The binder, a nanobody, covered a mostly helical surface of TrmB, a sugar-specific transcriptional regulator from Haloferacales. The patch ran along one helix and took in nearby loop and strand residues. Binding was judged from computed models of the interface, so neither the structures nor the outcomes were measured.

Target sequence: MQQTVPTIEVPGELNSPAAKLVYLYLTTHDGASITDLQDGLEMKKISLYSILGTLSKRGFVRQDEERYHIAN

Starting nanobody: EVQLVESGGGLVQPGGSLRLSCTTSTSISNIIRVGWYRQAPGKQRELVASIYIDGDKDYADSMKGRFTISRDNARNTVFLEMNNLTTEDTAVYYCNAVKADDNGDPVDYWGQGTQVTVSS

The two are predicted to dock like this:
Amino acid sequence: MQQTVPTIEVPGELNSPAAKLVYLYLTTHDGASITDLQDGLEMKKISLYSILGTLSKRGFVRQDEERYHIAN
Amino acid sequence: EVQLVESGGGLVQPGGSLRLSCTTSTSISNIIRVGWYRQAPGKQRELVASIYIDGDKDYADSMKGRFTISRDNARNTVFLEMNNLTTEDTAVYYCNAVKADDNGDPVDYWGQGTQVTVSS
Repeated sequence: MQQTVPTIEVPGELNSPAAKLVYLYLTTHDGASITDLQDGLEMKKISLYSILGTLSKRGFVRQDEERYHIAN
Repeated sequence: EVQLVESGGGLVQPGGSLRLSCTTSTSISNIIRVGWYRQAPGKQRELVASIYIDGDKDYADSMKGRFTISRDNARNTVFLEMNNLTTEDTAVYYCNAVKADDNGDPVDYWGQGTQVTVSS
């Protein structure tokens, strides 16, 4: 019997460690608000908005009202 | 690349008011933070007020109650209303914008500044 652990892959296009952290957080959570991300990652609002804007432009993240999700 | 154009500076008497404008070359709805900084001769540049993409506002403690920051997304413009001015408010006022680069890193952009002089 072989036990497998799901692999979480960060897109190689994400060069910044902070962008990778935001992506990973969203991969492992069911949607997150800016406040959730601030609390969970202890990141400044300016950094989070910068990262989320870029992730959204690149199609990695989508926003539903106040919550951000990994784009399918 | 974001270009910022300030206007509204000038000479004003103590107790007077001025309204500064900062127009951005790109849609302000794509800019994380727009703010006003000032620098008086011999002093370091200091934050006056800023407004975030989500509408949150920040004011330096010494400006609280006298200055108001606001934005007009349709005109890509941020305003600073300055009331009850004193000679200590004399400085060059700079518009600053923060926008993400392709890697999600914040990048600062600066205007060339507009002079505000408070003198009797």

Residues are numbered sequentially along each chain, without an antibody numbering scheme. All mutations were in the binder, and each variant was compared with the parent, the best design at that point. The starting nanobody could not be placed reliably on the target.

## Variant 1: D102G

D102G, in CDR3, was predicted to be neutral. Removing the acidic side chain left the binder's position as uncertain as before, so there were no contacts to interpret. The parent was kept.

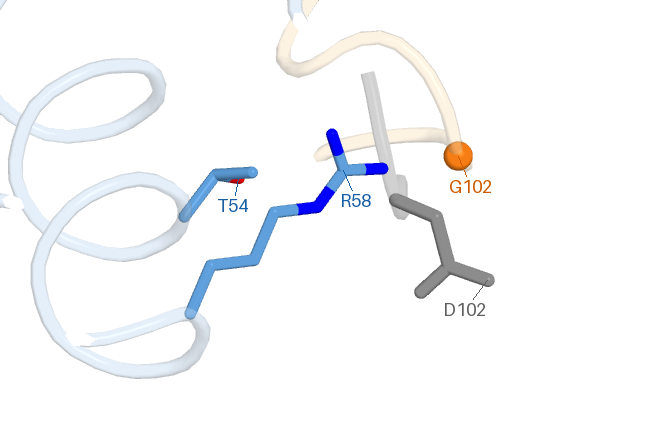
D102G near target T54 and R58, with the old side chain gray, the new one orange and target residues blue. Only one of the repeated predictions is pictured each time, with dashes for its possible hydrogen bonds; the discussion ignores those that don't recur across predictions.

## Variant 2: I32N and D54G

Pairing I32N in CDR1 with D54G in CDR2 left predicted affinity about level. Neither this variant nor its parent had a dependable binding mode, so the result said little about either position. Both mutations were dropped.

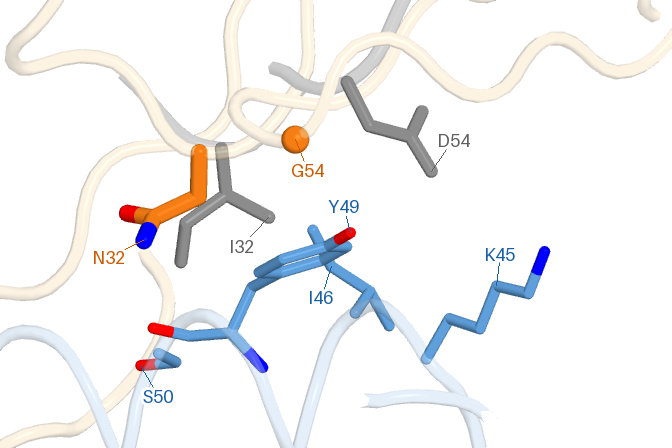
I32N and D54G with target K45, I46, Y49 and S50.

## Variant 3: A100S

A100S, in CDR3, came out ahead in the prediction. The binder now took a defined position, with S100 resting against target S50 and hydrogen bonding to target T54. The added hydroxyl plausibly helped anchor the loop on this polar stretch of helix. This variant became the parent.

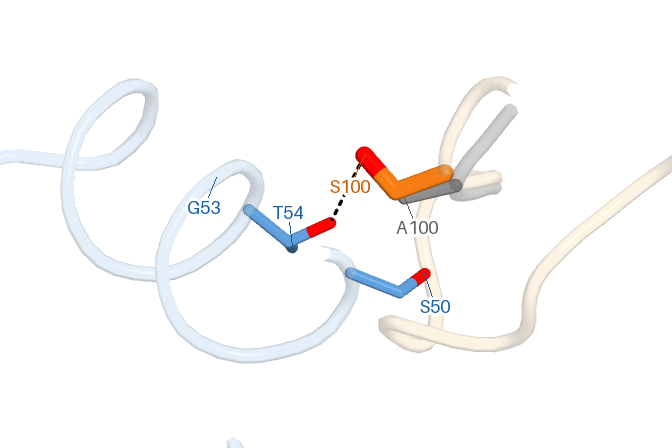
A100S with target S50, G53 and T54.

## Variant 4: Y52N

With Y52N, in CDR2, predicted affinity fell. The tyrosine had lain against target K45, I46 and Y49, whereas asparagine made no lasting contact. A short amide probably could not replace the broad ring on these largely nonpolar surfaces, and Y52 was retained.

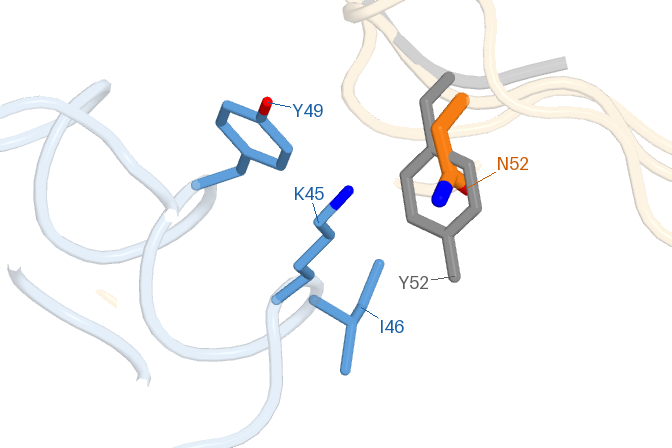
Y52N with target K45, I46 and Y49.

## Variant 5: N103T

The CDR3 mutation N103T made no appreciable difference to the prediction. Asparagine had only grazed target N15 and S16, and threonine was similarly marginal near target S16, T54 and R58. The position seemed peripheral, and the parent stood.

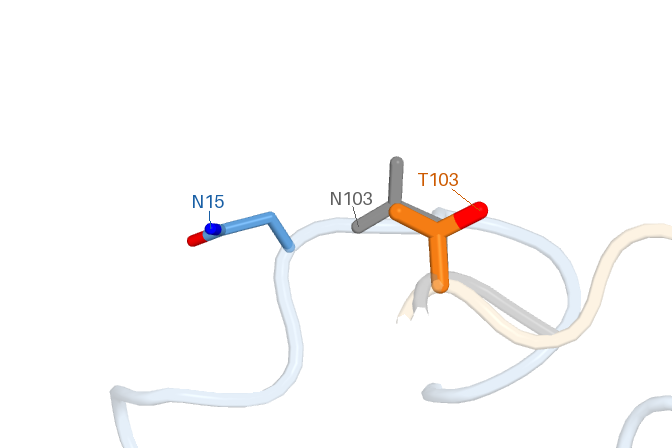
N103T with target N15.

## Variant 6: R33F and I53K

R33F in CDR1 and I53K in CDR2 were together predicted to be deleterious. Binder R33 had leaned on target I46, and binder I53 on target Y49, but the variant no longer docked reliably. Either mutation could have been responsible, and neither was kept.

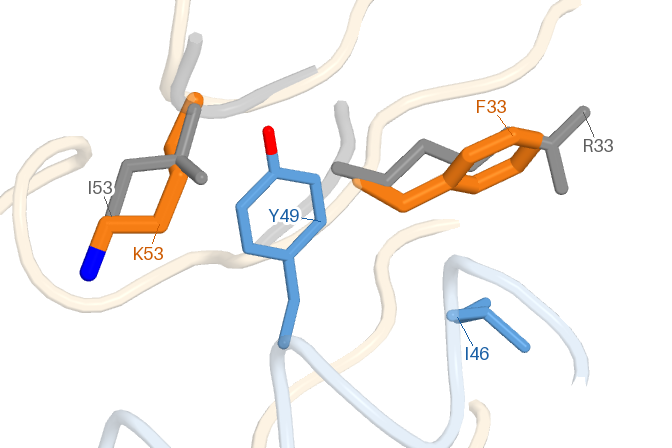
R33F and I53K with target I46 and Y49.

## Variant 7: D56N

Predicted affinity rose with D56N, in CDR2. The aspartate's salt bridge to target K45 became a hydrogen bond, while binder D58 gained a salt bridge to that lysine and binder D54 lost one. Binder S100 also exchanged its hydrogen bond to target T54 for bonds to target S50. Removing one charge may have eased crowding among the aspartates around the lysine. The mutation was carried forward.

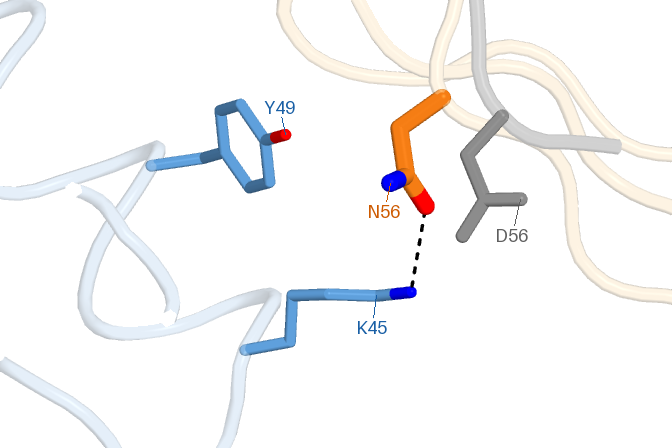
D56N with target K45 and Y49.

## Variant 8: I31F and G104F

The combination of I31F in CDR1 and G104F in CDR3 was predicted to be beneficial. Position 31 had no persistent target contact before or after. Glycine 104 had hydrogen bonded through its backbone to target S50, I51 and T54. Phenylalanine kept the S50 bond and nestled among target L14, S16, A19, I51, T54 and L55.

Binder P106 also gained contact with target I46, and the hydroxyl partner of binder S100 switched from target S50 back to T54. Filling a largely hydrophobic pocket was the likeliest source of the gain, although the mutations were not tested separately. Both passed into the new parent.

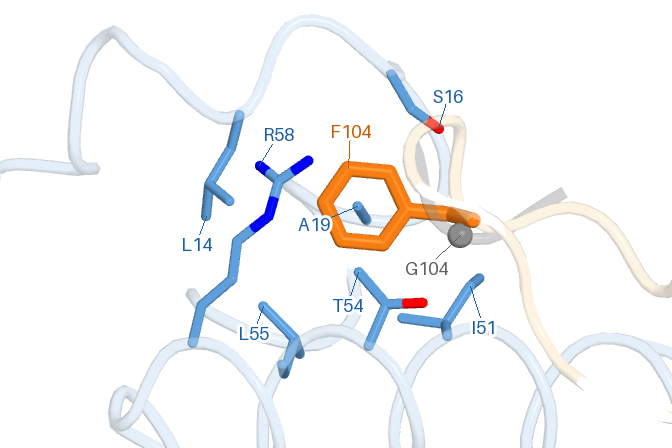
G104F with target L14, S16, A19, I51, T54, L55 and R58.

## Variant 9: R33P and D54P

R33P in CDR1 with D54P in CDR2 came out far behind in the prediction. In the parent, R33 had touched target I46, and D54 had both rested on and hydrogen bonded to target Y49. The variant lost any well-defined placement, perhaps because proline restricts the backbone and lacks an amide hydrogen. The pair was discarded.

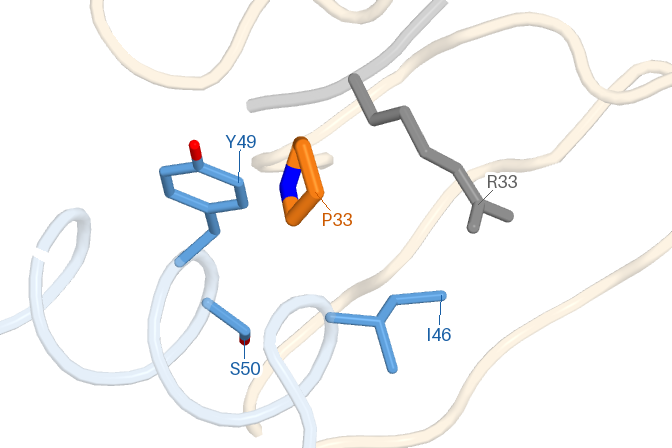
R33P with target I46, Y49 and S50.

## Variant 10: R33V and N103L

Predicted affinity dropped with R33V in CDR1 and N103L in CDR3. Valine only brushed target I46, where arginine had made firm contact, and position 103 stayed at the fringe of target S16. Losing the reach of arginine's long side chain was a plausible cause, but a cost from the leucine could not be excluded. The parent was unchanged.

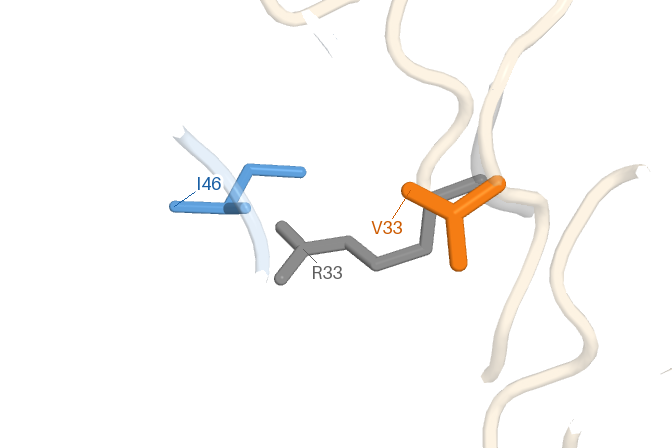
R33V with target I46.

## Variant 11: D101Y

D101Y, in CDR3, was predicted to be strongly deleterious. Its backbone hydrogen bond to target T54 survived, and binder S100 gained a bond to target S50. However, binder D105 lost its backbone bond to target S50, and binder P106 left target I46. The bulky ring may have shifted the loop, so D101 stayed.

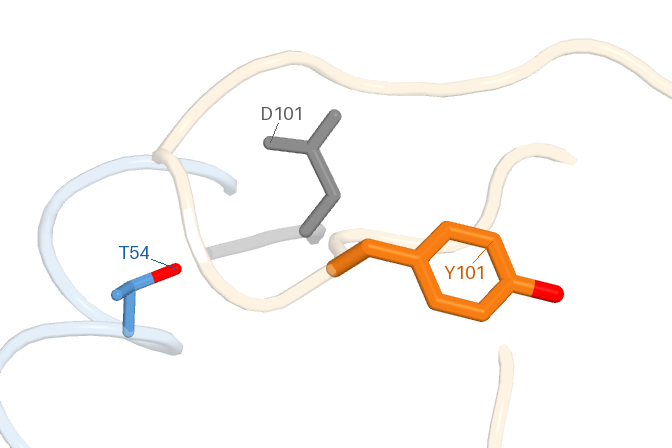
D101Y with target T54.

## Variant 12: F104H

F104H lowered predicted affinity sharply. Histidine still touched target A19, I51, T54 and L55, kept the backbone bond to target S50 and added a hydrogen bond to the backbone of target I51. It no longer reached target L14 or S16. The new bond apparently could not compensate for a smaller, more polar ring in this pocket, and phenylalanine was retained.

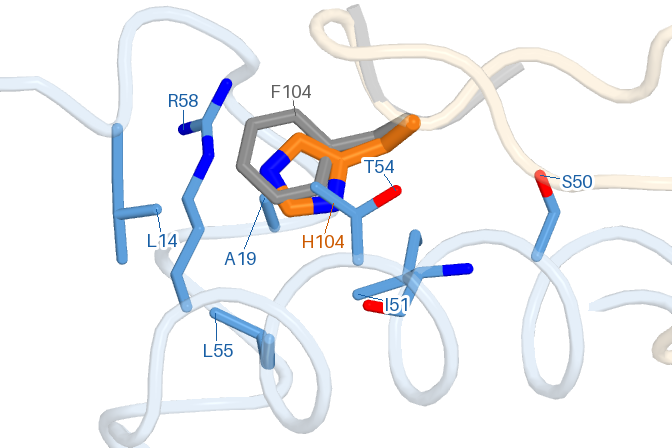
F104H with target L14, A19, S50, I51, T54, L55 and R58.

## Variant 13: Y52F and P106E

Y52F in CDR2 plus P106E in CDR3 came out behind in the prediction. F52 kept the tyrosine's contacts with target K45 and Y49 and added I46. E106 kept the proline's contacts with target I46 and S50 and hydrogen bonded to target S47, but binder F104 lost its backbone bond to target S50. Replacing the rigid proline may have loosened CDR3, though the missing tyrosine hydroxyl could also have mattered. Neither mutation was adopted.

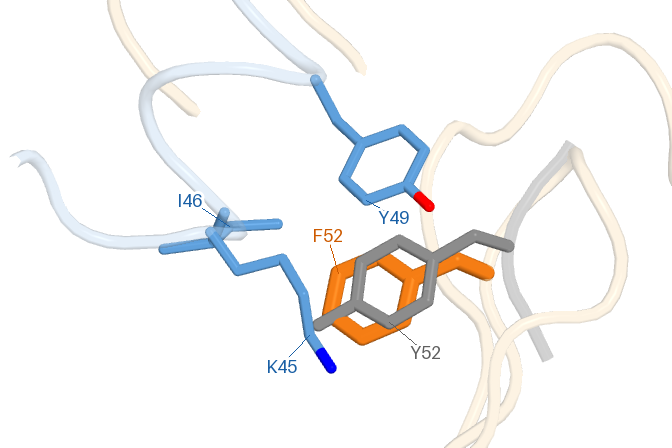
Y52F with target K45, I46 and Y49.

## Variant 14: D54Y

With D54Y, in CDR2, predicted affinity fell steeply. The aspartate had lain against target Y49 and hydrogen bonded to it, whereas tyrosine made both kinds of contact with target Q63, on a strand. In this docked parent, the hold on the helix seemed worth more than the new contact. D54 remained.

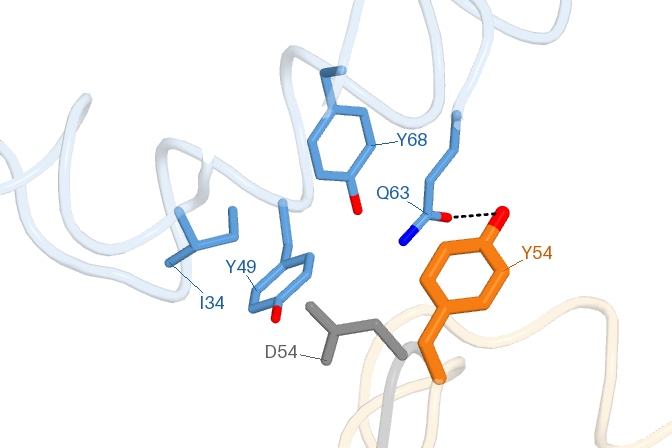
D54Y with target I34, Y49, Q63 and Y68.

## Variant 15: Y52F and D101F

Combining Y52F with D101F was predicted to be highly deleterious. F52 again added contact with target I46, while F101 lost the backbone bond to target T54 and scarcely met that residue. As with D101Y, binder S100 gained a bond to target S50, binder D105 lost one, and binder P106 came off target I46. This repetition suggested that a ring at 101 disturbed CDR3, although Y52F may have contributed. The parent was kept.

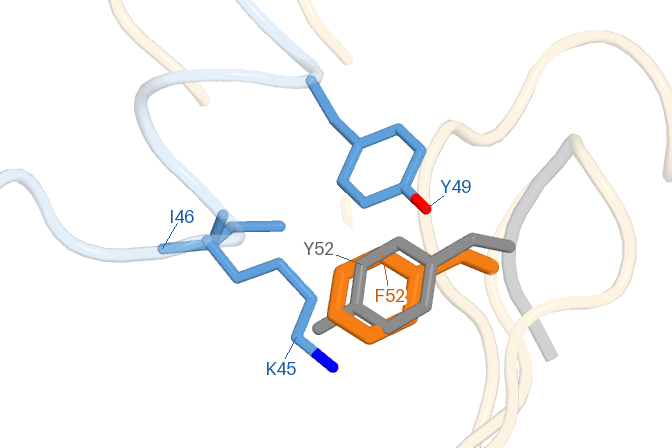
Y52F with target K45, I46 and Y49.

## Variant 16: I32T and Y52V

I32T in CDR1 together with Y52V in CDR2 finished far behind in the prediction. Binder I32 had covered target I46, Y49 and S50, and binder Y52 had covered target K45 and Y49. With both side chains shortened, the binding mode became uncertain, probably because too much nonpolar contact was lost. Both mutations were set aside.

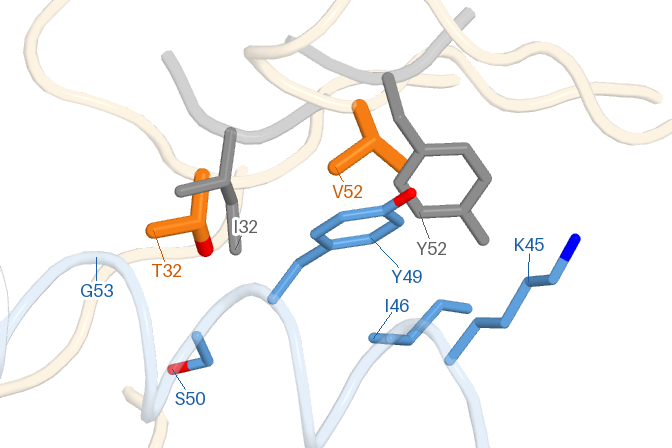
I32T and Y52V with target K45, I46, Y49, S50 and G53.

## Variant 17: F104L

F104L caused a large fall in predicted affinity. Leucine kept the backbone bond to target S50, but among the pocket residues it rested only on target T54. Binder D105 also lost its backbone bond to target S50. Taken with F104H, this suggested that the pocket needed both size and hydrophobicity, and F104 stayed.

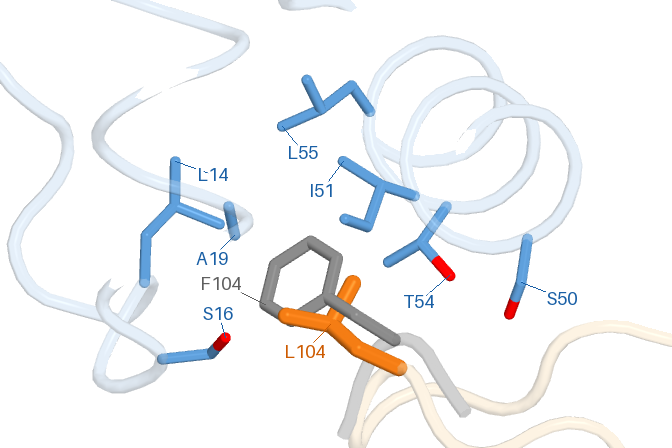
F104L with target L14, S16, A19, S50, I51, T54 and L55.

## Variant 18: N56M

N56M, in CDR2, was neutral in the prediction. Methionine lay against target K45 in place of asparagine's hydrogen bond. That bond therefore seemed replaceable, consistent with the earlier gain at 56 coming from removal of the charge. The parent kept N56.

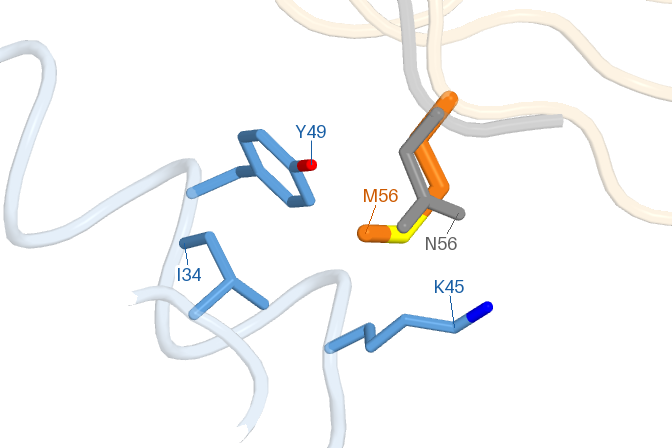
N56M with target I34, K45 and Y49.

## What the predictions favored

The best design was variant 8, carrying I31F, D56N, A100S and G104F. It had a confidently modelled interface and came out far ahead of the start in the prediction.

Final nanobody: EVQLVESGGGLVQPGGSLRLSCTTSTSISNFIRVGWYRQAPGKQRELVASIYIDGNKDYADSMKGRFTISRDNARNTVFLEMNNLTTEDTAVYYCNAVKSDDNFDPVDYWGQGTQVTVSS

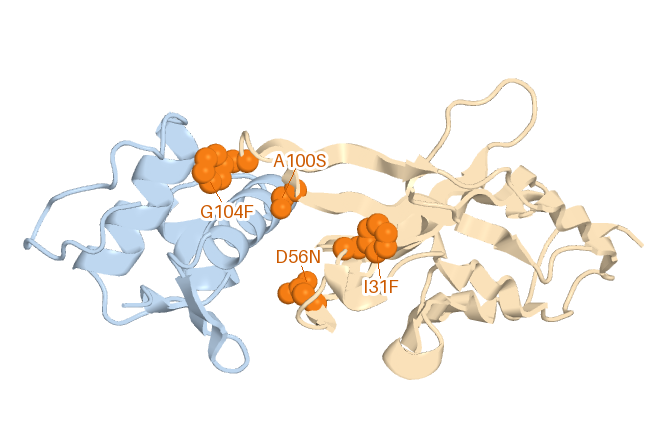
The final complex, with the target pale blue, the binder pale orange and side chains differing from the start as orange spheres.

In CDR3, the predictions favored phenylalanine at 104, filling the target pocket around L14, A19, I51 and L55. Serine at 100 and the backbone of binder D101, D102, F104 and D105 supplied hydrogen bonds along target S50, T54 and R58, while binder P106 rested on target I46 and S50.

Around target K45, I46 and Y49, they favored nonpolar coverage from binder I32, Y52, I53 and the long R33 side chain, though only Y52 was tested alone. Aspartate at 54 suited target Y49, and aspartate at 58 with an uncharged residue at 56 suited target K45.

The changes to avoid were histidine or leucine at 104, aromatic rings at 101, tyrosine at 54, short side chains at 52, and the pair of prolines at 33 and 54. Extra hydrogen bonds did not rescue predicted affinity when pocket packing or the CDR3 backbone contacts were lost.